# Working through a nanobody interface on a nucleotidyl transferase domain

An aspartate stands out on this site. It is an acidic residue at the edge of a greasy patch, with basic residues close by, so a binder must satisfy a charge and cover oily surface at the same time. The target is a polymerase nucleotidyl transferase domain-containing protein from Thermoproteaceae, and the binder is a nanobody. Every structure and every effect on binding described here is computed from models, and none has been tested in the laboratory.

Target sequence: MVNYDYLIEDARRRQDVFRNLDRYLRIIKEVVKSIDPNAEVYLFGSVAENRYALSSDIDVLVITNVDPGIILERLWKAGIEPPFEIHVRTPDKLTYYERFSKLIKV

Starting nanobody sequence: EVQLVESGGGLVQPGGSLRLSCAASDYNVIFYNMGWYRQAPGKGREFVAAIVNFFTLEYADSVKGRFTISRDNSKNTVYLQMNSLRAEDTAVYYCAARSLGSDDYDYWGQGTQVTVSS

The two are predicted to dock like this:
Amino acid sequence: MVNYDYLIEDARRRQDVFRNLDRYLRIIKEVVKSIDPNAEVYLFGSVAENRYALSSDIDVLVITNVDPGIILERLWKAGIEPPFEIHVRTPDKLTYYERFSKLIKV
Amino acid sequence: EVQLVESGGGLVQPGGSLRLSCAASDYNVIFYNMGWYRQAPGKGREFVAAIVNFFTLEYADSVKGRFTISRDNSKNTVYLQMNSLRAEDTAVYYCAARSLGSDDYDYWGQGTQVTVSS
């Protein structure tokens, strides 16, 4: 019974996120920009490559000089949780992502 | 395959308004860069407006302040609200889509005629 309820709640949460991805990405951008107006936010991974499923993670790249812990805590408090995977990197790492991933700027 | 169906075109007087709709089938419009293009007689197809990367709005300079693009996720439909219409807005209007993760695919509707006649 408990495992069944967990699976239902997880599926509902994922469905809500994927149906409203534009709203969640806007929240991410707004929170990040409120901390660092020069930060950049990108989507990458399976969603960016149009090979996603409801079970997919949503990989987000935040480019900023601000400490990752500050970014991650503020996003968590704003309701950003799985399936989001937040990767916080400094600007000098952007070239690596551009070379090896398709990036969609949010 | 994404199929796009435009509607809402028609004949309108200068200064009037029309709302174009683009209904998509088979795929969720949130996962596409959705746009409107137009083609006047004897001219090439030109950009009008787009929603790119989920929520970023882009407009051609000639329509800024008069046209508004929007999306209703629950109806899987993109709209173009056209206000203060002018004779030069006369054209066939096309809805277009390209998936976020793809460089290779553009999907186009069959178009809807907008005629602004004084």

Residues are numbered sequentially along each chain. The aspartate is the target's Asp22. In the starting model it meets two residues of the nanobody framework: Arg71 through a salt bridge and Asn73 through a hydrogen bond. Around it, Ile30 and Phe31 of CDR1 and Phe54 and Phe55 of CDR2 cover target residues that include Leu21, Leu25 and Val47. Asn53, also in CDR2, lies against Ile104 and Lys105. CDR3 adds Leu100, which rests on Ile104, and Gly101, whose backbone hydrogen-bonds to Lys102.

Each candidate below changes the running best, which at first is the starting design. Try to guess each answer before reading it.

## N53G with S99A

What happens when CDR2 loses the asparagine side chain at 53 and CDR3 loses the serine hydroxyl at 99?

Prediction: the candidate ranks lower, and the starting design stays the running best. Asn53 had touched the target's Ile104 and Lys105, and its side chain had hydrogen-bonded to the backbone of Lys105. Ser99 had made only slight contact with the target's Asn50. The model does not place the variant reliably, so its new contacts cannot be read. Glycine has no side chain to make Asn53's hydrogen bond, which may contribute, but the two swaps are not separated.

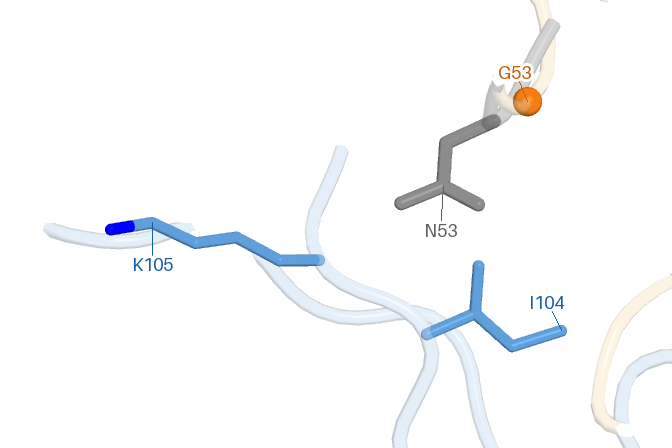
N53G, with the variant laid onto the earlier design's pose, near target residues Ile104 and Lys105; the old side chain is gray, the new one orange and the target's residues blue. Throughout, dashed lines are the polar contacts of just the one model drawn; only those that persist from model to model count as bonds in the text.

## F31L with G101K

Can CDR1 trade an aromatic ring for a smaller greasy side chain while CDR3 gains a long, positively charged one?

Prediction: binding is essentially unchanged, and the candidate is not carried forward. Phe31 had covered the target's Leu21, Val47 and Tyr52, whereas Leu31 touches Asn50 instead. At 101, a backbone hydrogen bond to Lys102 gives way to side-chain contact with that same lysine. Elsewhere, Phe54 gains Ile104 but loses Leu21, and Asn53 loses both Ile104 and its hydrogen bond to Lys105. Gains and losses may roughly cancel, though the pair cannot show what either swap does alone.

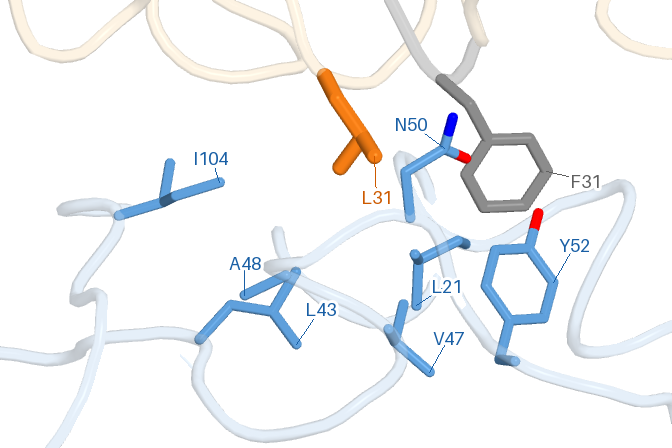
F31L, with target residues Leu21, Leu43, Val47, Ala48, Asn50, Tyr52 and Ile104.

## I30L

Isoleucine and leucine are equally greasy and differ only in where they branch. Does that matter at position 30 in CDR1?

Prediction: the swap is helpful, and I30L becomes the running best. Ile30 had rested on the target's Leu21 and Asp22, while Leu30 is modeled against Asp22 alone. The contact list therefore does not explain the gain. A slightly better fit of the differently branched side chain is possible, but that is only an inference.

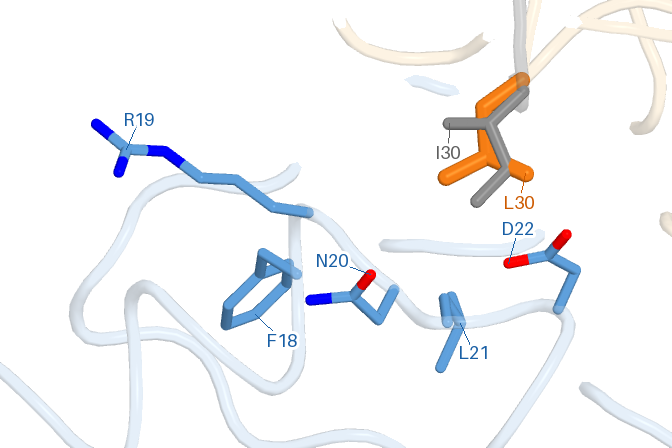
I30L, with target residues Phe18, Arg19, Asn20, Leu21 and Asp22.

## F55L

What if Phe55 in CDR2 becomes leucine, staying greasy but losing its ring?

Prediction: affinity falls sharply, so the running best keeps Phe55. That ring had covered the target's Leu25, Arg26, Lys29 and Val106. With leucine the model finds no pose it can trust, leaving no replacement contacts to compare. The loss of aromatic surface probably hurts in this sequence background.

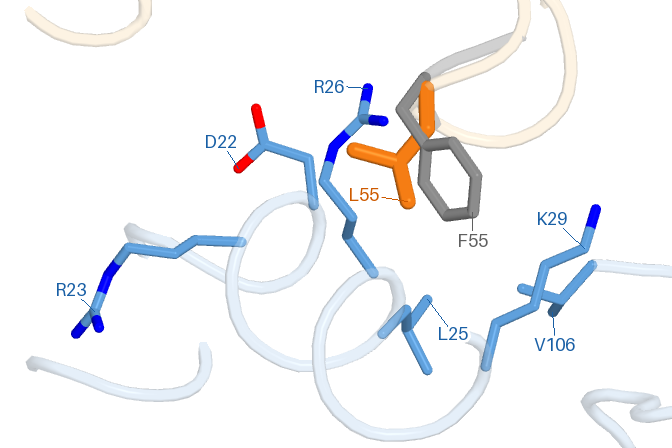
F55L, with the variant laid onto the earlier design's pose, near target residues Asp22, Arg23, Leu25, Arg26, Lys29 and Val106.

## F54K with D103S

Next door, Phe54 becomes a charged lysine, while Asp103 in CDR3 becomes a neutral serine. How does the pair fare?

Prediction: this candidate is strongly harmful and is set aside. Phe54 had sat against Leu21, Asp22, Leu25 and Leu43 of the target, whereas Asp103 had no steady contact there. The variant's placement is too uncertain to show what either new side chain does. A charged lysine is a poor match for three leucines, a likely factor, although the share due to D103S remains unknown.

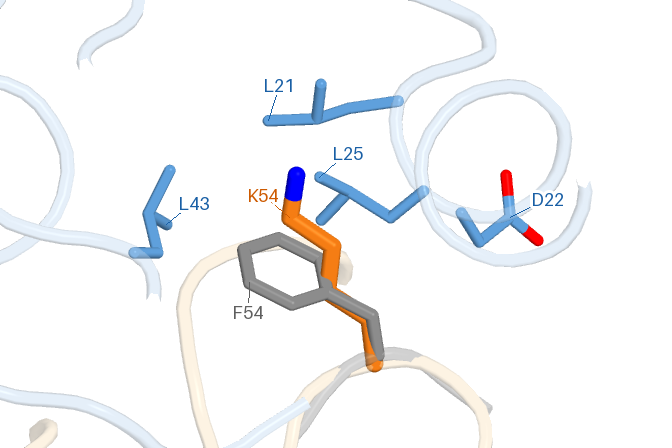
F54K, with the variant laid onto the earlier design's pose, near target residues Leu21, Asp22, Leu25 and Leu43.

## F31Y with N53G

Here Phe31 keeps its ring and gains a hydroxyl, while Asn53 is again cut back to glycine. Is the combination tolerated?

Prediction: the complex is strongly destabilized, and the running best stands. Phe31 had covered Leu21, Val47 and Tyr52 on the target; Asn53 had touched Ile104 and hydrogen-bonded to the backbone of Lys105. No dependable arrangement emerges for the double variant. Losing the asparagine side chain may again matter, but the added hydroxyl at 31 could be just as much to blame.

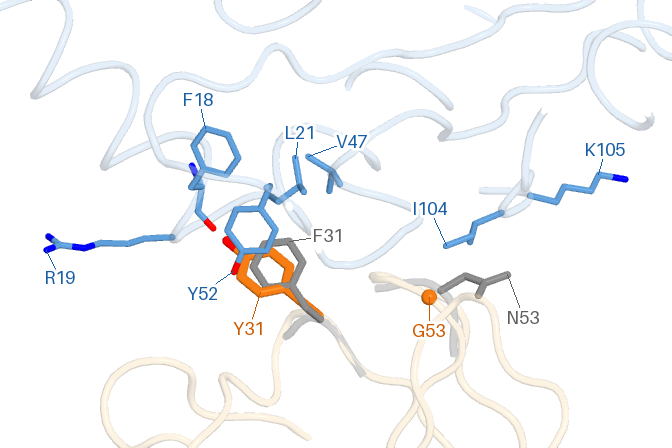
F31Y and N53G, with the variant laid onto the earlier design's pose, near target residues Phe18, Arg19, Leu21, Val47, Tyr52, Ile104 and Lys105.

## F55Y

If the ring at 55 is kept and only a hydroxyl is added, does CDR2 still hold?

Prediction: the candidate ranks far lower and goes no further. Phe55 had rested on Leu25, Arg26, Lys29 and Val106 of the target, and the model gives no trustworthy picture of tyrosine in its place. Since the ring is retained, the added size and polarity of the hydroxyl are the likely problem.

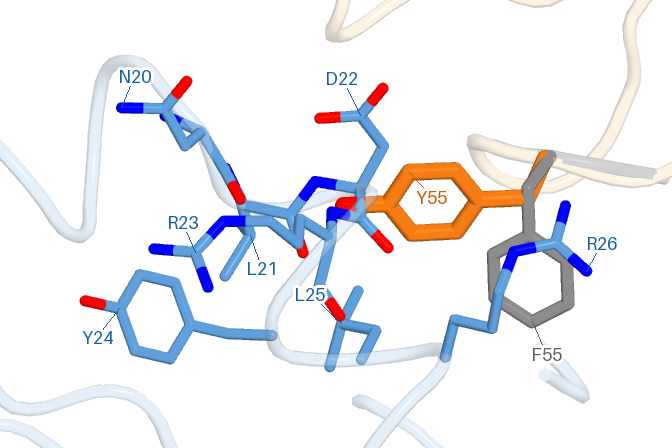
F55Y, with the variant laid onto the earlier design's pose, near target residues Asn20, Leu21, Asp22, Arg23, Tyr24, Leu25 and Arg26.

## F31N

What does a small, polar asparagine do at position 31 in CDR1?

Prediction: it is strongly harmful, and Phe31 remains. The phenylalanine had covered the target's Leu21, Val47 and Tyr52, and no reliable pose shows asparagine replacing those contacts. The likely reason is simple: asparagine offers little greasy surface to Leu21 and Val47.

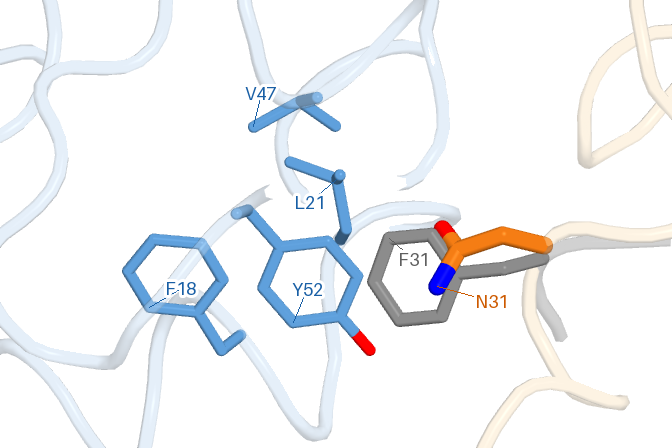
F31N, with the variant laid onto the earlier design's pose, near target residues Phe18, Leu21, Val47 and Tyr52.

## S99G

Ser99 in CDR3 now changes alone, to glycine. Does the interface notice?

Prediction: the swap is about neutral, and the running best stays as it is. Neither Ser99 nor Gly99 holds a steady contact with the target, so removing this small side chain costs the modeled interface little.

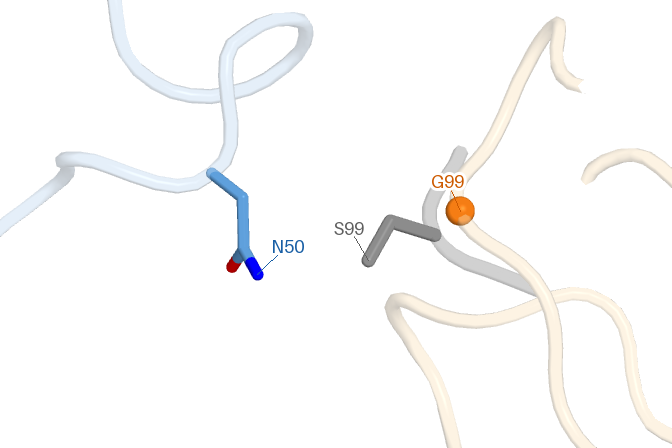
S99G, with target residue Asn50.

## S102G

A little further along CDR3, Ser102 becomes glycine. Is this as mild a change as it looks?

Prediction: no, affinity falls sharply, and the swap is rejected. Yet Ser102 had no steady contact with the target, and the variant has no confident placement to examine. The contacts do not explain the drop. Glycine's extra flexibility might disturb the loop, but nothing here demonstrates it.

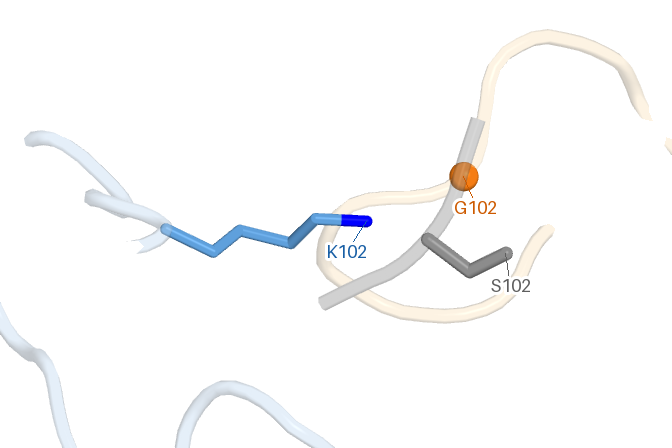
S102G, with the variant laid onto the earlier design's pose, near target residue Lys102.

## F55V

Can valine, greasy but much smaller than phenylalanine, serve at position 55?

Prediction: the complex is strongly destabilized, so Phe55 is retained. The ring had reached Leu25, Arg26, Lys29 and Val106 on the target, and the model cannot say with confidence where valine would sit. Valine probably has too little bulk to cover the same surface.

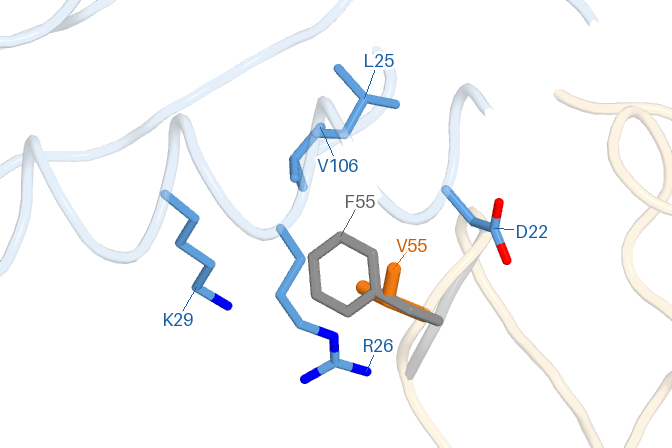
F55V, with the variant laid onto the earlier design's pose, near target residues Asp22, Leu25, Arg26, Lys29 and Val106.

## N53L

Position 53 in CDR2 lies near an isoleucine. Would a greasy leucine suit it better than asparagine?

Prediction: it would not; the candidate ranks far lower and Asn53 stays. Asn53 had both touched the target's Ile104 and hydrogen-bonded to the backbone of Lys105. Leucine's pose is unresolved, but its side chain cannot form a hydrogen bond, which is a likely part of the cost.

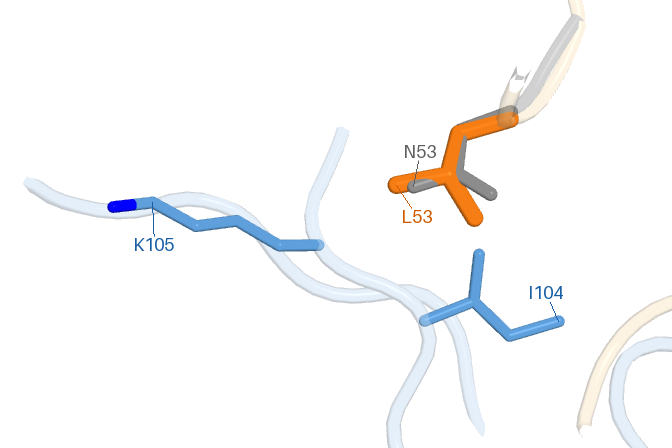
N53L, with the variant laid onto the earlier design's pose, near target residues Ile104 and Lys105.

## Y32F with F54L

Tyr32 in CDR1 loses its hydroxyl while Phe54 in CDR2 trades its ring for leucine. What is the joint effect?

Prediction: the pair is strongly harmful, and neither swap is kept. Tyr32 had only grazed the target's Asn50, whereas Phe54 had covered Leu21, Asp22, Leu25 and Leu43. The variant settles into no convincing pose. The smaller side chain at 54 may leave greasy surface uncovered, but Y32F was not tested apart from it.

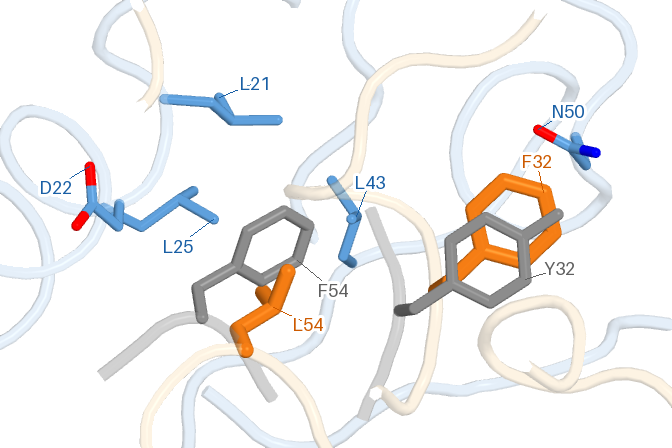
F54L and Y32F, with target residues Leu21, Asp22, Leu25, Leu43 and Asn50.

## Y27I with F55L

Leucine returns at position 55, this time with isoleucine replacing Tyr27 in CDR1. Does the company it keeps change the answer?

Prediction: binding is improved, and both swaps enter the running best. Leu55 touches Leu25, Arg26 and Val106 as Phe55 did, gaining Asp22 and losing Lys29. Phe54, in turn, gives up Asp22. Residue 27 has no steady target contact before or after. Because F55L alone fared badly, the background appears to matter, perhaps through an indirect effect of Y27I; that swap was never tried alone.

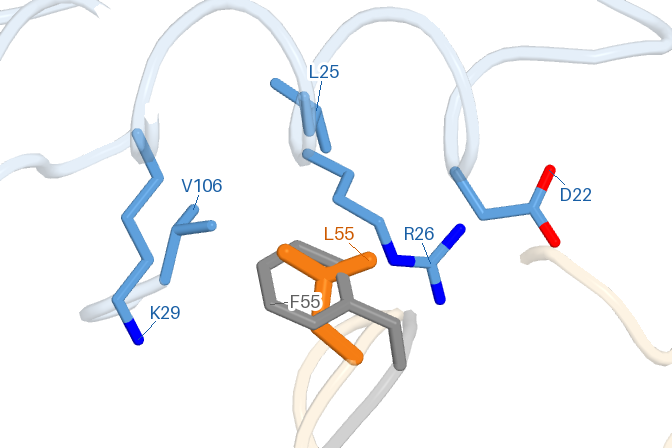
F55L, with target residues Asp22, Leu25, Arg26, Lys29 and Val106.

## L55R

With leucine now at 55 and an acidic residue nearby, would a positively charged arginine do better?

Prediction: affinity falls sharply, and Leu55 stays. Leucine had rested on Asp22, Leu25, Arg26 and Val106, while arginine has no confidently modeled position. Whatever Asp22 might offer, placing a positive charge near the target's Arg26 and against greasy neighbors is probably unfavorable.

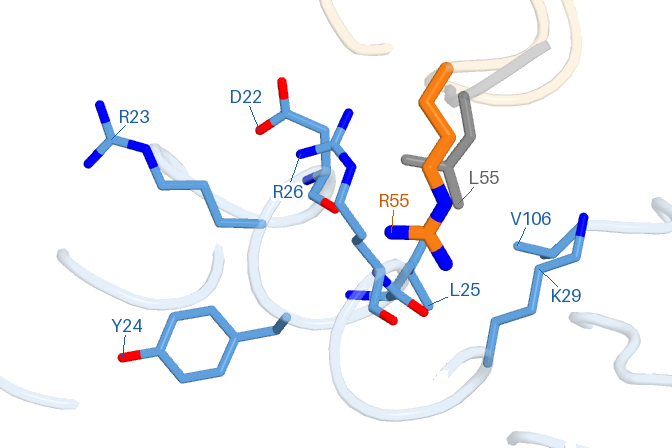
L55R, with the variant laid onto the earlier design's pose, near target residues Asp22, Arg23, Tyr24, Leu25, Arg26, Lys29 and Val106.

## G101L

Gly101 in CDR3 has no side chain. What happens when it receives a greasy one?

Prediction: the swap is helpful, and G101L joins the running best. Gly101 had made only slight contact with Lys102 and Ile104 of the target. Leu101 rests on both, and on Ala48 and Glu49 as well. Leu100 loses its backbone hydrogen bond to Lys102, but the added greasy surface probably outweighs that loss.

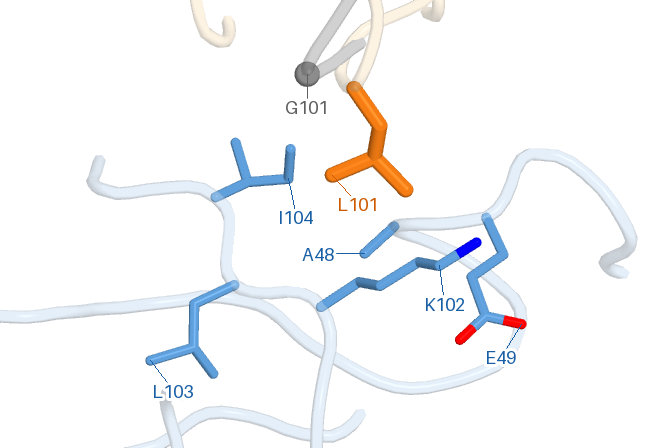
G101L, with target residues Ala48, Glu49, Lys102, Leu103 and Ile104.

## S102G beside Leu101

With leucine now next door, does glycine at 102 become acceptable?

Prediction: it remains strongly harmful, and Ser102 is kept. As before, the serine had no steady contact with the target and the glycine variant lacks a dependable pose. The interface offers no direct explanation; a role in shaping the loop is possible but unproven.

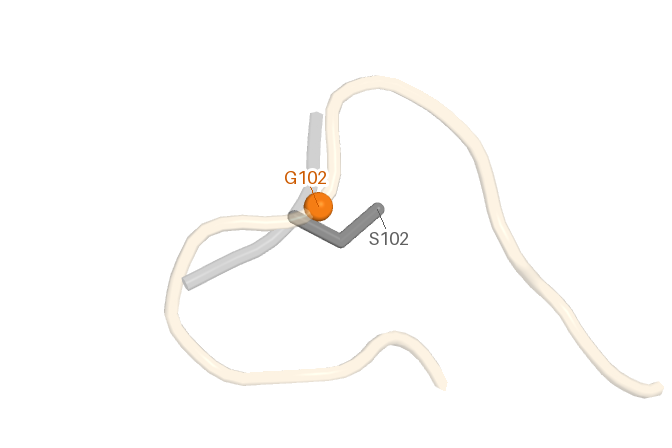
S102G, with the variant laid onto the earlier design's pose and no target residue close enough to be drawn.

## The final design

The last running best is the overall best. It carries Y27I, I30L, F55L and G101L, and ranks far higher than the starting design, with a predicted interface of moderate confidence.

Final nanobody sequence: EVQLVESGGGLVQPGGSLRLSCAASDINVLFYNMGWYRQAPGKGREFVAAIVNFLTLEYADSVKGRFTISRDNSKNTVYLQMNSLRAEDTAVYYCAARSLLSDDYDYWGQGTQVTVSS

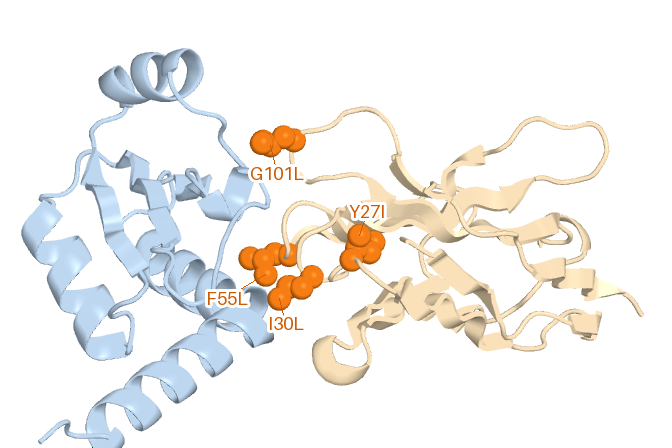
The whole final complex, with the target pale blue, the binder pale orange, and the side chains that differ from the start shown as orange spheres.

## What this target wants from a binder

The predictions favor a greasy center framed by a few well-placed polar contacts. In CDR1, leucine at 30 is preferred to isoleucine. Phenylalanine suits 31, where asparagine fails; leucine there was about neutral alongside G101K, and tyrosine failed only in company with N53G.

In CDR2, position 54 faces the target's Leu21, Leu25 and Leu43, and phenylalanine is the safest choice, although both alternatives were tried alongside other swaps. Position 55 depends on its background. With Tyr27, phenylalanine outranks leucine, valine and tyrosine; with Ile27, leucine works and arginine does not. Asparagine at 53 is worth keeping for its contact with Ile104 and its hydrogen bond to the backbone of Lys105. Leucine there is predicted to be harmful, and glycine appeared only in pairs that ranked lower.

In CDR3, leucine at 101 adds useful cover over Ala48, Glu49, Lys102 and Ile104, beside Leu100 on Ile104. Serine at 102 should stay even though its contacts do not say why, while 99 tolerates glycine. In the framework, Arg71 and Asn73 still engage Asp22 in the final model; neither was varied, so keeping them is a sensible precaution, not a tested rule.

The changes to avoid are charge at 54 or 55, lost greasy surface at 31, and glycine at 102. A swap that fails in one background may deserve a second look in another, as leucine at 55 suggests.